Side-chain recognition between a minibinder and an ImmA/IrrE family metallo-endopeptidase

The target is an ImmA/IrrE family metallo-endopeptidase from Micrococcaceae, and the sequence used may represent one domain of it.

Target sequence: MTGPPSGLQRNTPKTYRRTRPDMYNPFTHAEALGLRVVLKDPGHGDDGWYDHQNRTIWLRPGMTYRAQRSTLAHEIVHHQYGDEPTHDPVWHAKREARCNRIAAHRLLKDVDPNDTAGITDMAEWCRIYDVLPWVITTHLERQASVA

Starting minibinder sequence: MSEVAKVFERVFGGNPGMKRLHKKLVKAGFTEDEAYFLLLLFAPKAAAAIKKGEEYDDELIEEFKRRKARR

Predicted starting complex, target first:
């Protein structure tokens, strides 16, 4: 899967904030998968949408980098599972939960809690790993479920 | 209610040991949200401490103090 985190400038679009070199970069990942990423309003208050037919991910314009990064990681999972629109709300909820679990794992997999230098709250985790709160809460729920 | 508190309640709302540890962490000087966050993040360790019994609570609390002090 992943390409290197962006510290390298060759042929990389300049529209998004760079991810730290030691962290999962969903923009590089989307590029490696041959996906187009566009700033376009999905509608209905949604932050992102995977257009299965055109292999294109829409990200709502005006989001922070943190929101773009988190949302793109989620939409990549829809692509990888070949998700198409569904009218079944139970199936939809299960797919959303799966996408969140996989995205949160990717966004946080290279983080060792013992190396976080005493970070004791969620807001600091969001700032340091540049993710939305749902990424952190998804991770915490997974950690708690193994206890 | 904060997002971390919602997760704690969903996962540990029926767990007296975790609620006891949260209360002790707050008494020891952690904010409520710090205490929720740490118990969720280190849930396997907290669960192991609960299995040992209440007299071992202070050992876990001191470990969390040491982690916070490393900042």
């Amino acid at each position: 899967m992943t390409g290197p985190p962006s510290g390298l400038q060759r042929n990389t679009p300049k529209t998004y904030r760079r991810t730290r070199p030691d962290m999962y970069n969903p923009f590089t990942h989307a590029e490696a998968l041959g996906l187009r990423v566009v700033l376009k309003d999905p509608g209905h208050g949604d932050d992102g949408w995977y257009d299965h037919q055109n292999r294109t991910i829409w990200l709502r314009p005006g989001m922070t980098y943190r929101a773009q990064r988190s949302t793109l990681a989620h939409e990549i999972v829809h692509h990888q599972y070949g998700d198409e629109p569904t009218h079944d709300p139970v199936w939809h909820a299960k797919r959303e939960a799966r996408c969140n679990r996989i995205a949160a794992h990717r966004l946080l997999k290279d983080v060792d809690p013992n190396d976080t230098a005493g970070i004791t709250d969620m807001a600091e985790w969001c700032r340091i790993y540049d993710v939305l709160p749902w990424v952190i809460t998804t991770h915490l729920e997974r950690q708690a479920s193994v206890a | 209610m904060s997002e971390v508190a919602k997760v704690f309640e969903r996962v540990f709302g029926g767990n007296p040991g975790m609620k006891r540890l949260h209360k002790k962490l707050v008494k020891a000087g952690f904010t409520e949200d710090e205490a929720y966050f740490l118990l969720l993040l280190f849930a396997p360790k907290a669960a192991a401490a609960i299995k040992k019994g209440e007299e071992y609570d202070d050992e876990l609390i001191e470990e969390f103090k040491r982690r916070k002090a490393r900042r």

The site lies near the target's C-terminus. It includes a loop from Ala117 to Thr120, the nearby helical residues Thr116, Met122 and Trp125, and a helical stretch from Ile136 to Val146. The binder has 71 residues, so all higher residue numbers belong to the target. All structures and binding effects described here are computational predictions, not experimental measurements. Each variant is made from, and compared with, the best design so far.

1. In the Arg10Ala variant, the predicted interaction with the target is weakened. Arg10, in the binder's first helix, forms a salt bridge with target Glu141, whereas alanine makes no steady contact. Losing this charge pair probably explains the decline, and the starting design is kept.

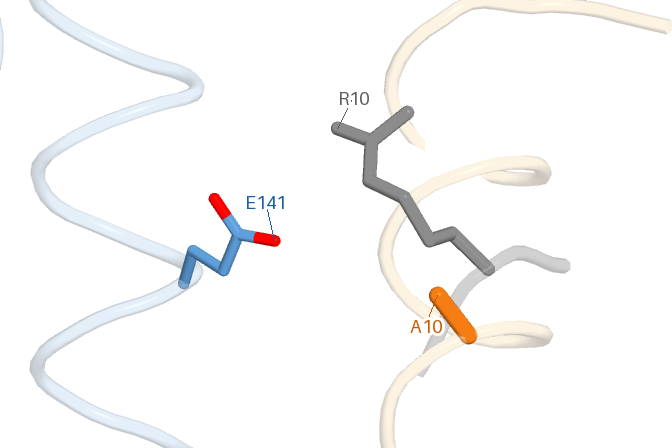
Arg10Ala beside target Glu141, with the old side chain in gray, the new one in orange and the target in blue. The close-ups each come from a single predicted structure, whose polar contacts are dashed; the text goes by what most predictions agree on, which may be fewer bonds.

2. If the binder undergoes Arg10His/Phe37Ile, its complex is expected to form less readily. Histidine replaces the salt bridge to Glu141 with a hydrogen bond. In helix 3, Phe37 lies against target Thr120, Asp121, Trp125 and Leu140, while the smaller isoleucine reaches only Thr120 and Leu140. Either loss could be responsible, and neither mutation is kept.

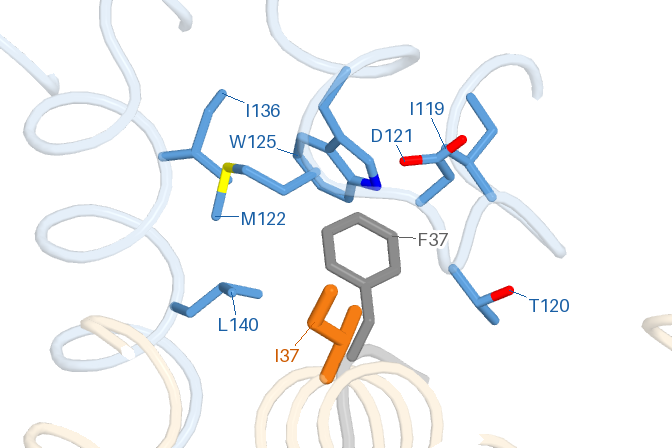
Phe37Ile with target residues including Thr120, Asp121, Trp125 and Leu140.

3. Within the binder, Phe37Glu greatly decreases predicted affinity and is discarded. The variant cannot be placed reliably on the target, so its contacts are unknown. A plausible cause is the cost of burying a carboxylate where an aromatic ring meets Trp125 and Leu140.

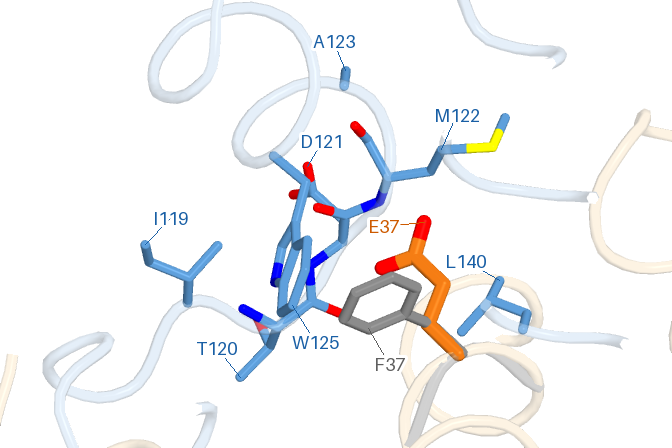
Phe37Glu laid onto the earlier design's pose, near target Thr120, Asp121, Trp125 and Leu140.

4. Phe37Lys/Ala43Trp is predicted to be highly unfavorable for binding. It puts a charge at position 37 and a bulky ring in helix 4, where Ala43 rests against target Ala144. No dependable arrangement of the complex emerges. Charge burial and crowding are both possible causes, and the pair is dropped.

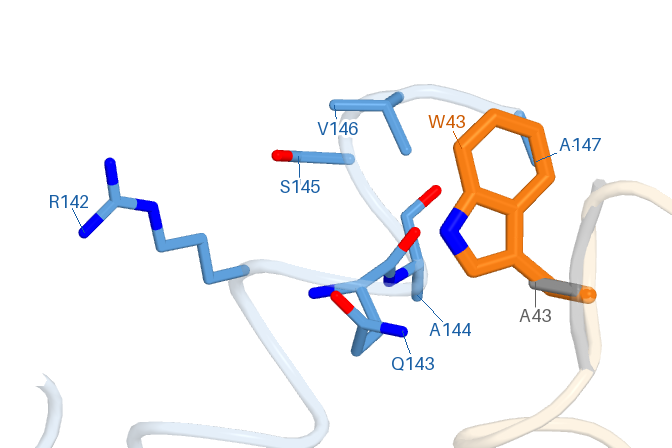
Ala43Trp beside the target segment from Arg142 to Ala147.

5. In the Glu34Tyr variant, the modelled interaction is weakened. Glu34, in helix 3, touches target Thr120 and hydrogen-bonds to it. Tyrosine still touches Thr120 but bonds instead to the Ala117 backbone, and binder Phe37 loses its contact with Thr120. The new bond apparently does not repay these losses, so Glu34 stays.

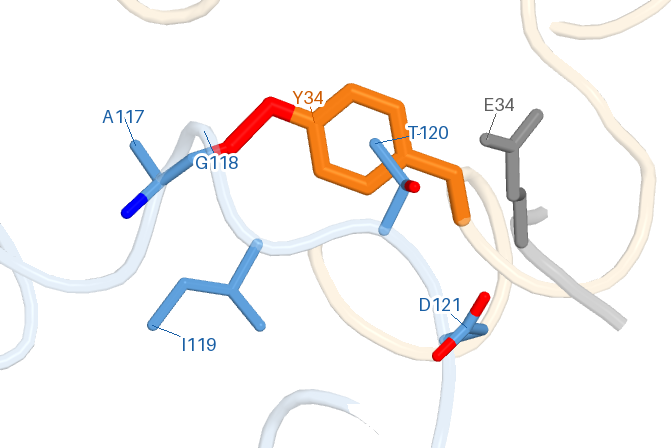
Glu34Tyr with target residues Ala117 through Asp121.

6. With Glu34Arg/Phe37Tyr, the complex is expected to form less readily. Arg34 bonds to the target's Ala117 backbone and rests on Gly118. Tyr37 keeps Asp121, Trp125 and Leu140 as neighbors and bonds to the Met122 backbone. Both positions give up Thr120, however, and binder Leu41 loses Trp125. Lost packing may outweigh the new hydrogen bonds, and the pair is not retained.

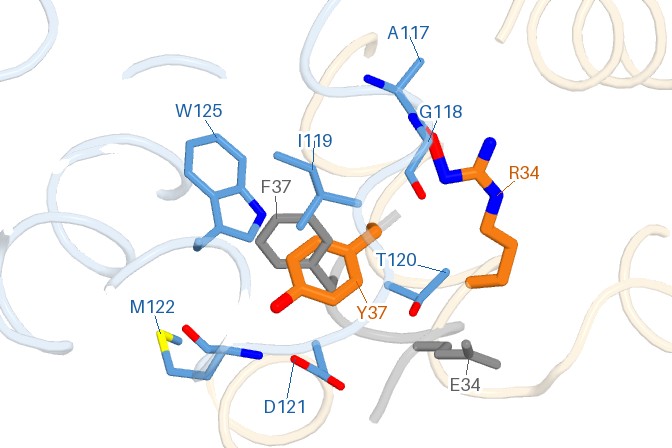
Glu34Arg/Phe37Tyr near target Ala117, Gly118, Thr120, Met122 and Trp125.

7. The Val7Tyr/Arg70Lys change sharply decreases computed affinity and is set aside. Val7, in helix 1, fits against target Thr137 and Glu141, while Arg70, in helix 5, only grazes Asn114 and Ala117. The variant's binding geometry is uncertain. Tyrosine may be too large for position 7, but its effect cannot be separated from that of lysine.

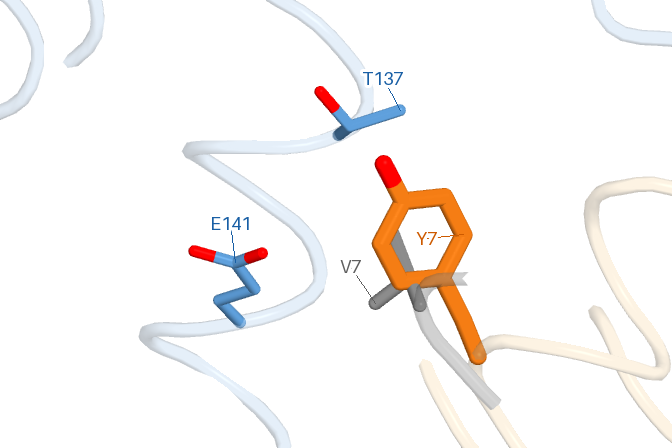
Val7Tyr beside target Thr137 and Glu141.

8. Arg67Ala/Arg71His is predicted to be favorable for binding. Arg67, in helix 5, scarcely reaches target Asn114 and Gly118, whereas alanine settles against Ala117. At the binder's C-terminus, His71 keeps the contact with Gly118, adds Ile119 and replaces a salt bridge to Glu124 with a hydrogen bond. A closer fit to the target loop may explain the gain, though neither mutation can be credited alone. This becomes the best design so far.

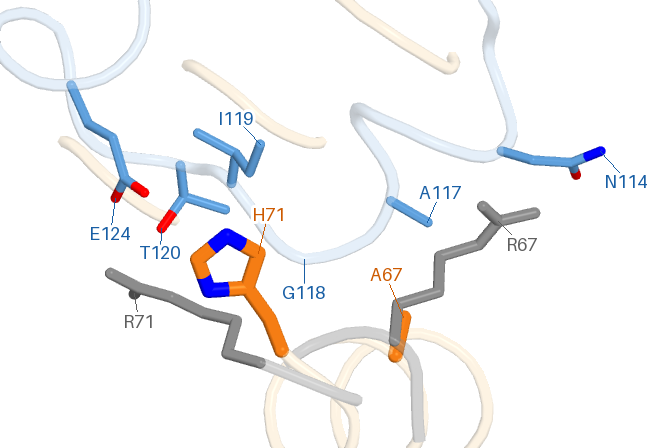
Arg67Ala/Arg71His with target Asn114, Ala117, Gly118, Ile119 and Glu124.

9. In the Leu41His variant, the predicted interaction is greatly weakened. Leu41, in helix 3, lies against target Trp125 and Leu140. Histidine keeps Trp125 and gains a hydrogen bond to Thr116 and a backbone hydrogen bond with Gln143, but loses Leu140. Binder Phe37 also loses a contact with Ile136. This hydrophobic patch seems poorly suited to a polar ring, and leucine is retained.

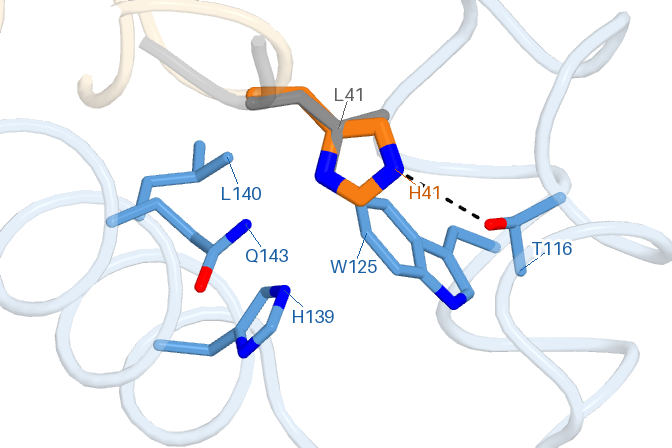
Leu41His among target Thr116, Trp125, His139, Leu140 and Gln143.

10. If the binder undergoes Glu34Leu/Pro44Phe, its complex is expected to form much less readily. In helix 4, phenylalanine turns proline's glancing contacts with target Val146 and Ala147 into firmer packing. Leu34, however, only brushes Thr120, where glutamate sits closely, and binder Phe37 loses Ile136. These shifts do not clearly explain so large a decline. Both mutations are dropped.

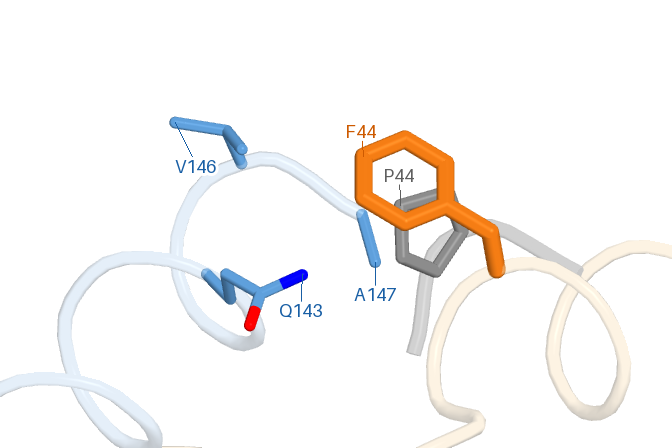
Pro44Phe beside target Gln143, Val146 and Ala147.

11. Within the binder, Glu3Phe decreases predicted affinity. Glu3, early in helix 1, makes only marginal contact with target Thr137. Phenylalanine lies against Pro133, and binder Pro44 gains contact with Val146. The added contacts leave the decline unexplained, and Glu3 stays.

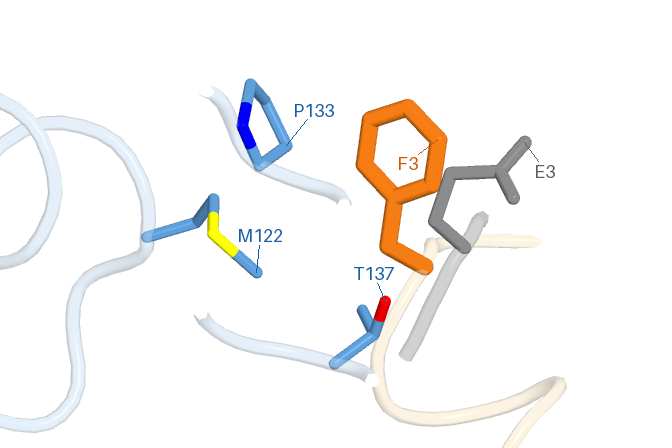
Glu3Phe near target Met122, Pro133 and Thr137.

12. His71Tyr is predicted to be roughly neutral for binding. Both rings rest on target Gly118 and Ile119 and hydrogen-bond to Glu124, which suggests that they do the same job. Extra packing of tyrosine against Glu124, and of binder Pro44 against Val146, brings no clear benefit. Histidine is kept.

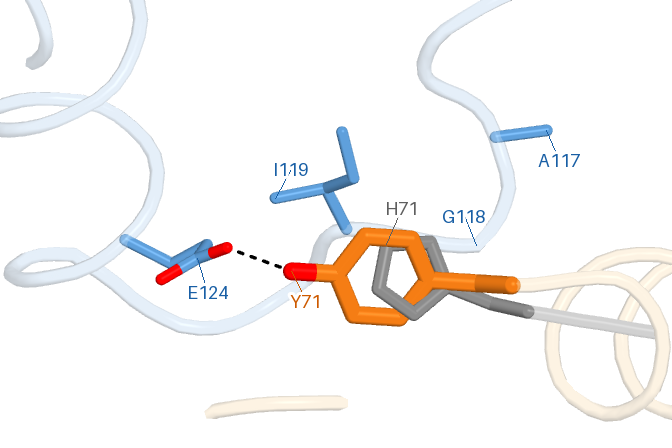
His71Tyr with target Ala117, Gly118, Ile119 and Glu124.

13. In the Val7Phe/Glu34Gln variant, the modelled interaction is greatly weakened. The original residues meet target Thr137 and Glu141 (Val7) and Thr120 (Glu34), but their replacements cannot be located with confidence. An aromatic ring at position 7 again accompanies a large loss, suggesting crowding, although Gln34 may contribute. Neither is carried forward.

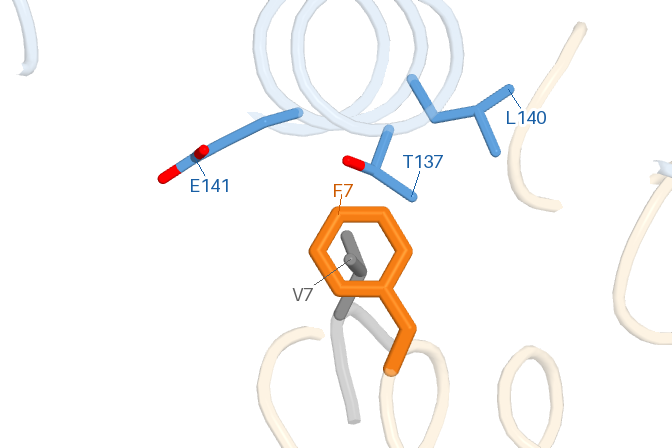
Val7Phe beside target Thr137, Leu140 and Glu141.

14. With Leu41Tyr, the complex is expected to form much less readily. Tyrosine preserves leucine's contacts with target Trp125 and Leu140, adds His139 and hydrogen-bonds to Thr116, so contacts alone do not account for the loss. Together with Leu41His, the result suggests that this space suits an aliphatic side chain better than a rigid ring bearing a polar group. Leu41 remains.

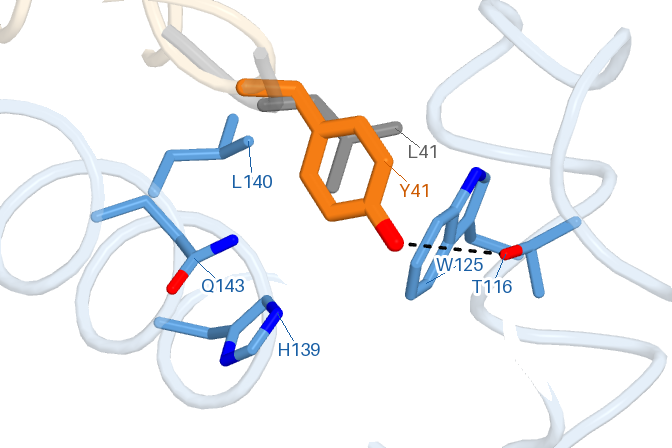
Leu41Tyr among target Thr116, Trp125, His139, Leu140 and Gln143.

15. The Ala67Tyr change increases computed affinity. Alanine touches only target Ala117, while tyrosine covers Ala117 and Gly118 and hydrogen-bonds to the backbones of Thr116 and Gly118. The small side chains of this loop probably leave its backbone accessible to the ring and its hydroxyl. Elsewhere, binder Pro44 gains Val146 and Phe37 loses Ile136. The variant becomes the best design so far.

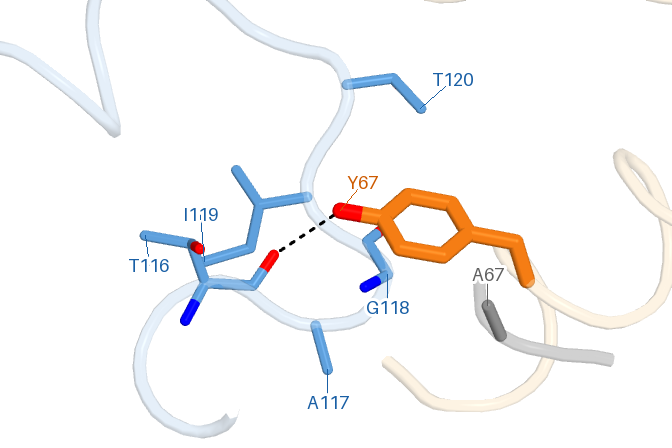
Ala67Tyr with target residues Thr116 through Thr120.

16. Val11Tyr is predicted to be favorable for binding. Val11, in helix 1, hardly reaches target Ala144, whereas tyrosine extends across Glu141, Ala144 and Ser145, apparently filling unused space along the helix. Binder Val4 gains contact with Met122 and Tyr67 with Thr120, while Ala43 loses Ala144 and Pro44 loses Val146, suggesting a small shift in seating. The mutation is carried forward.

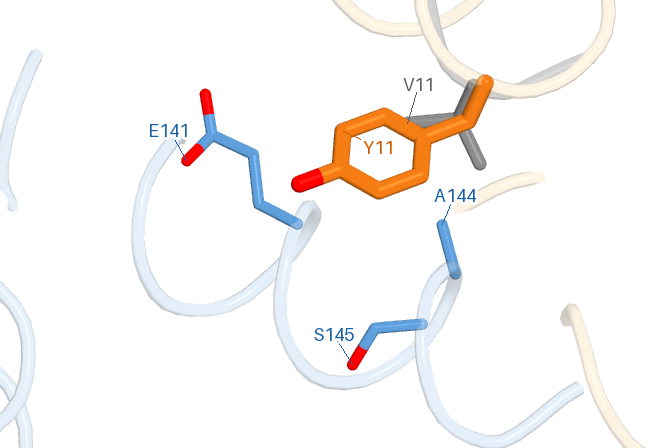
Val11Tyr beside target Glu141, Ala144 and Ser145.

17. In the Leu38Tyr variant, the predicted interaction is weakened. This helix 3 position keeps its contact with target Thr120, and tyrosine also touches Ala117 and bonds to its backbone. However, binder Glu34 loses its hydrogen bond to Thr120, and both Val4 and Phe37 lose Met122. The larger ring seems to gain contacts at the expense of other residues, so leucine stays.

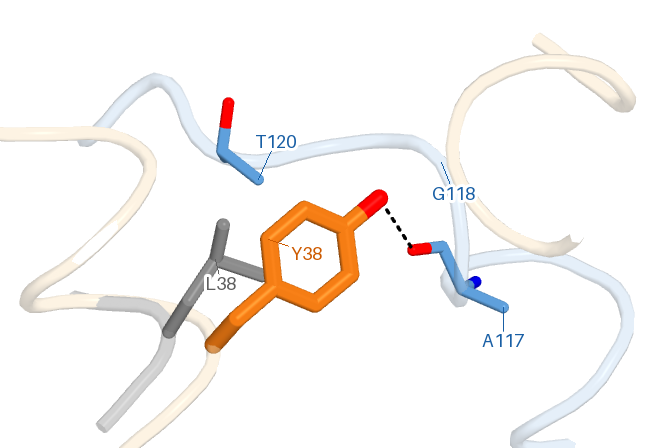
Leu38Tyr near target Ala117, Gly118 and Thr120.

The best design overall is variant 16, which carries Val11Tyr/Arg67Tyr/Arg71His relative to the start. It is predicted to bind far better than the starting design, and its interface is modelled with confidence.

Final sequence: MSEVAKVFERYFGGNPGMKRLHKKLVKAGFTEDEAYFLLLLFAPKAAAAIKKGEEYDDELIEEFKRYKARH

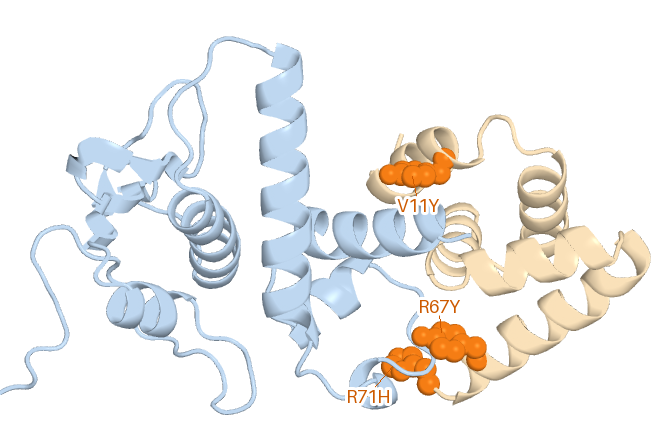
The whole final complex, with the target in pale blue, the binder in pale orange and the side chains changed by Val11Tyr/Arg67Tyr/Arg71His as orange spheres.

The predictions favor a hydrophobic center, with binder Phe37 and Leu41 against target Trp125 and Leu140. Along the target's last helix, they favor a positive Arg10 opposite Glu141, a compact Val7 and a longer aromatic Tyr11. At the target loop, they favor Glu34 and Leu38 beside Thr120, Tyr67 reaching the Thr116 backbone, and a polar ring, histidine or tyrosine, at position 71 over Gly118 and Ile119.

They disfavor charge at binder position 37, polar rings at 41, tyrosine at 34 or 38, and phenylalanine at 3. Aromatic residues at position 7 are also suspect, although they appear only in double mutants. Throughout this site, a new hydrogen bond is not in itself a sign of better predicted binding, particularly when it disturbs the fit around target Thr120, Trp125 or Leu140.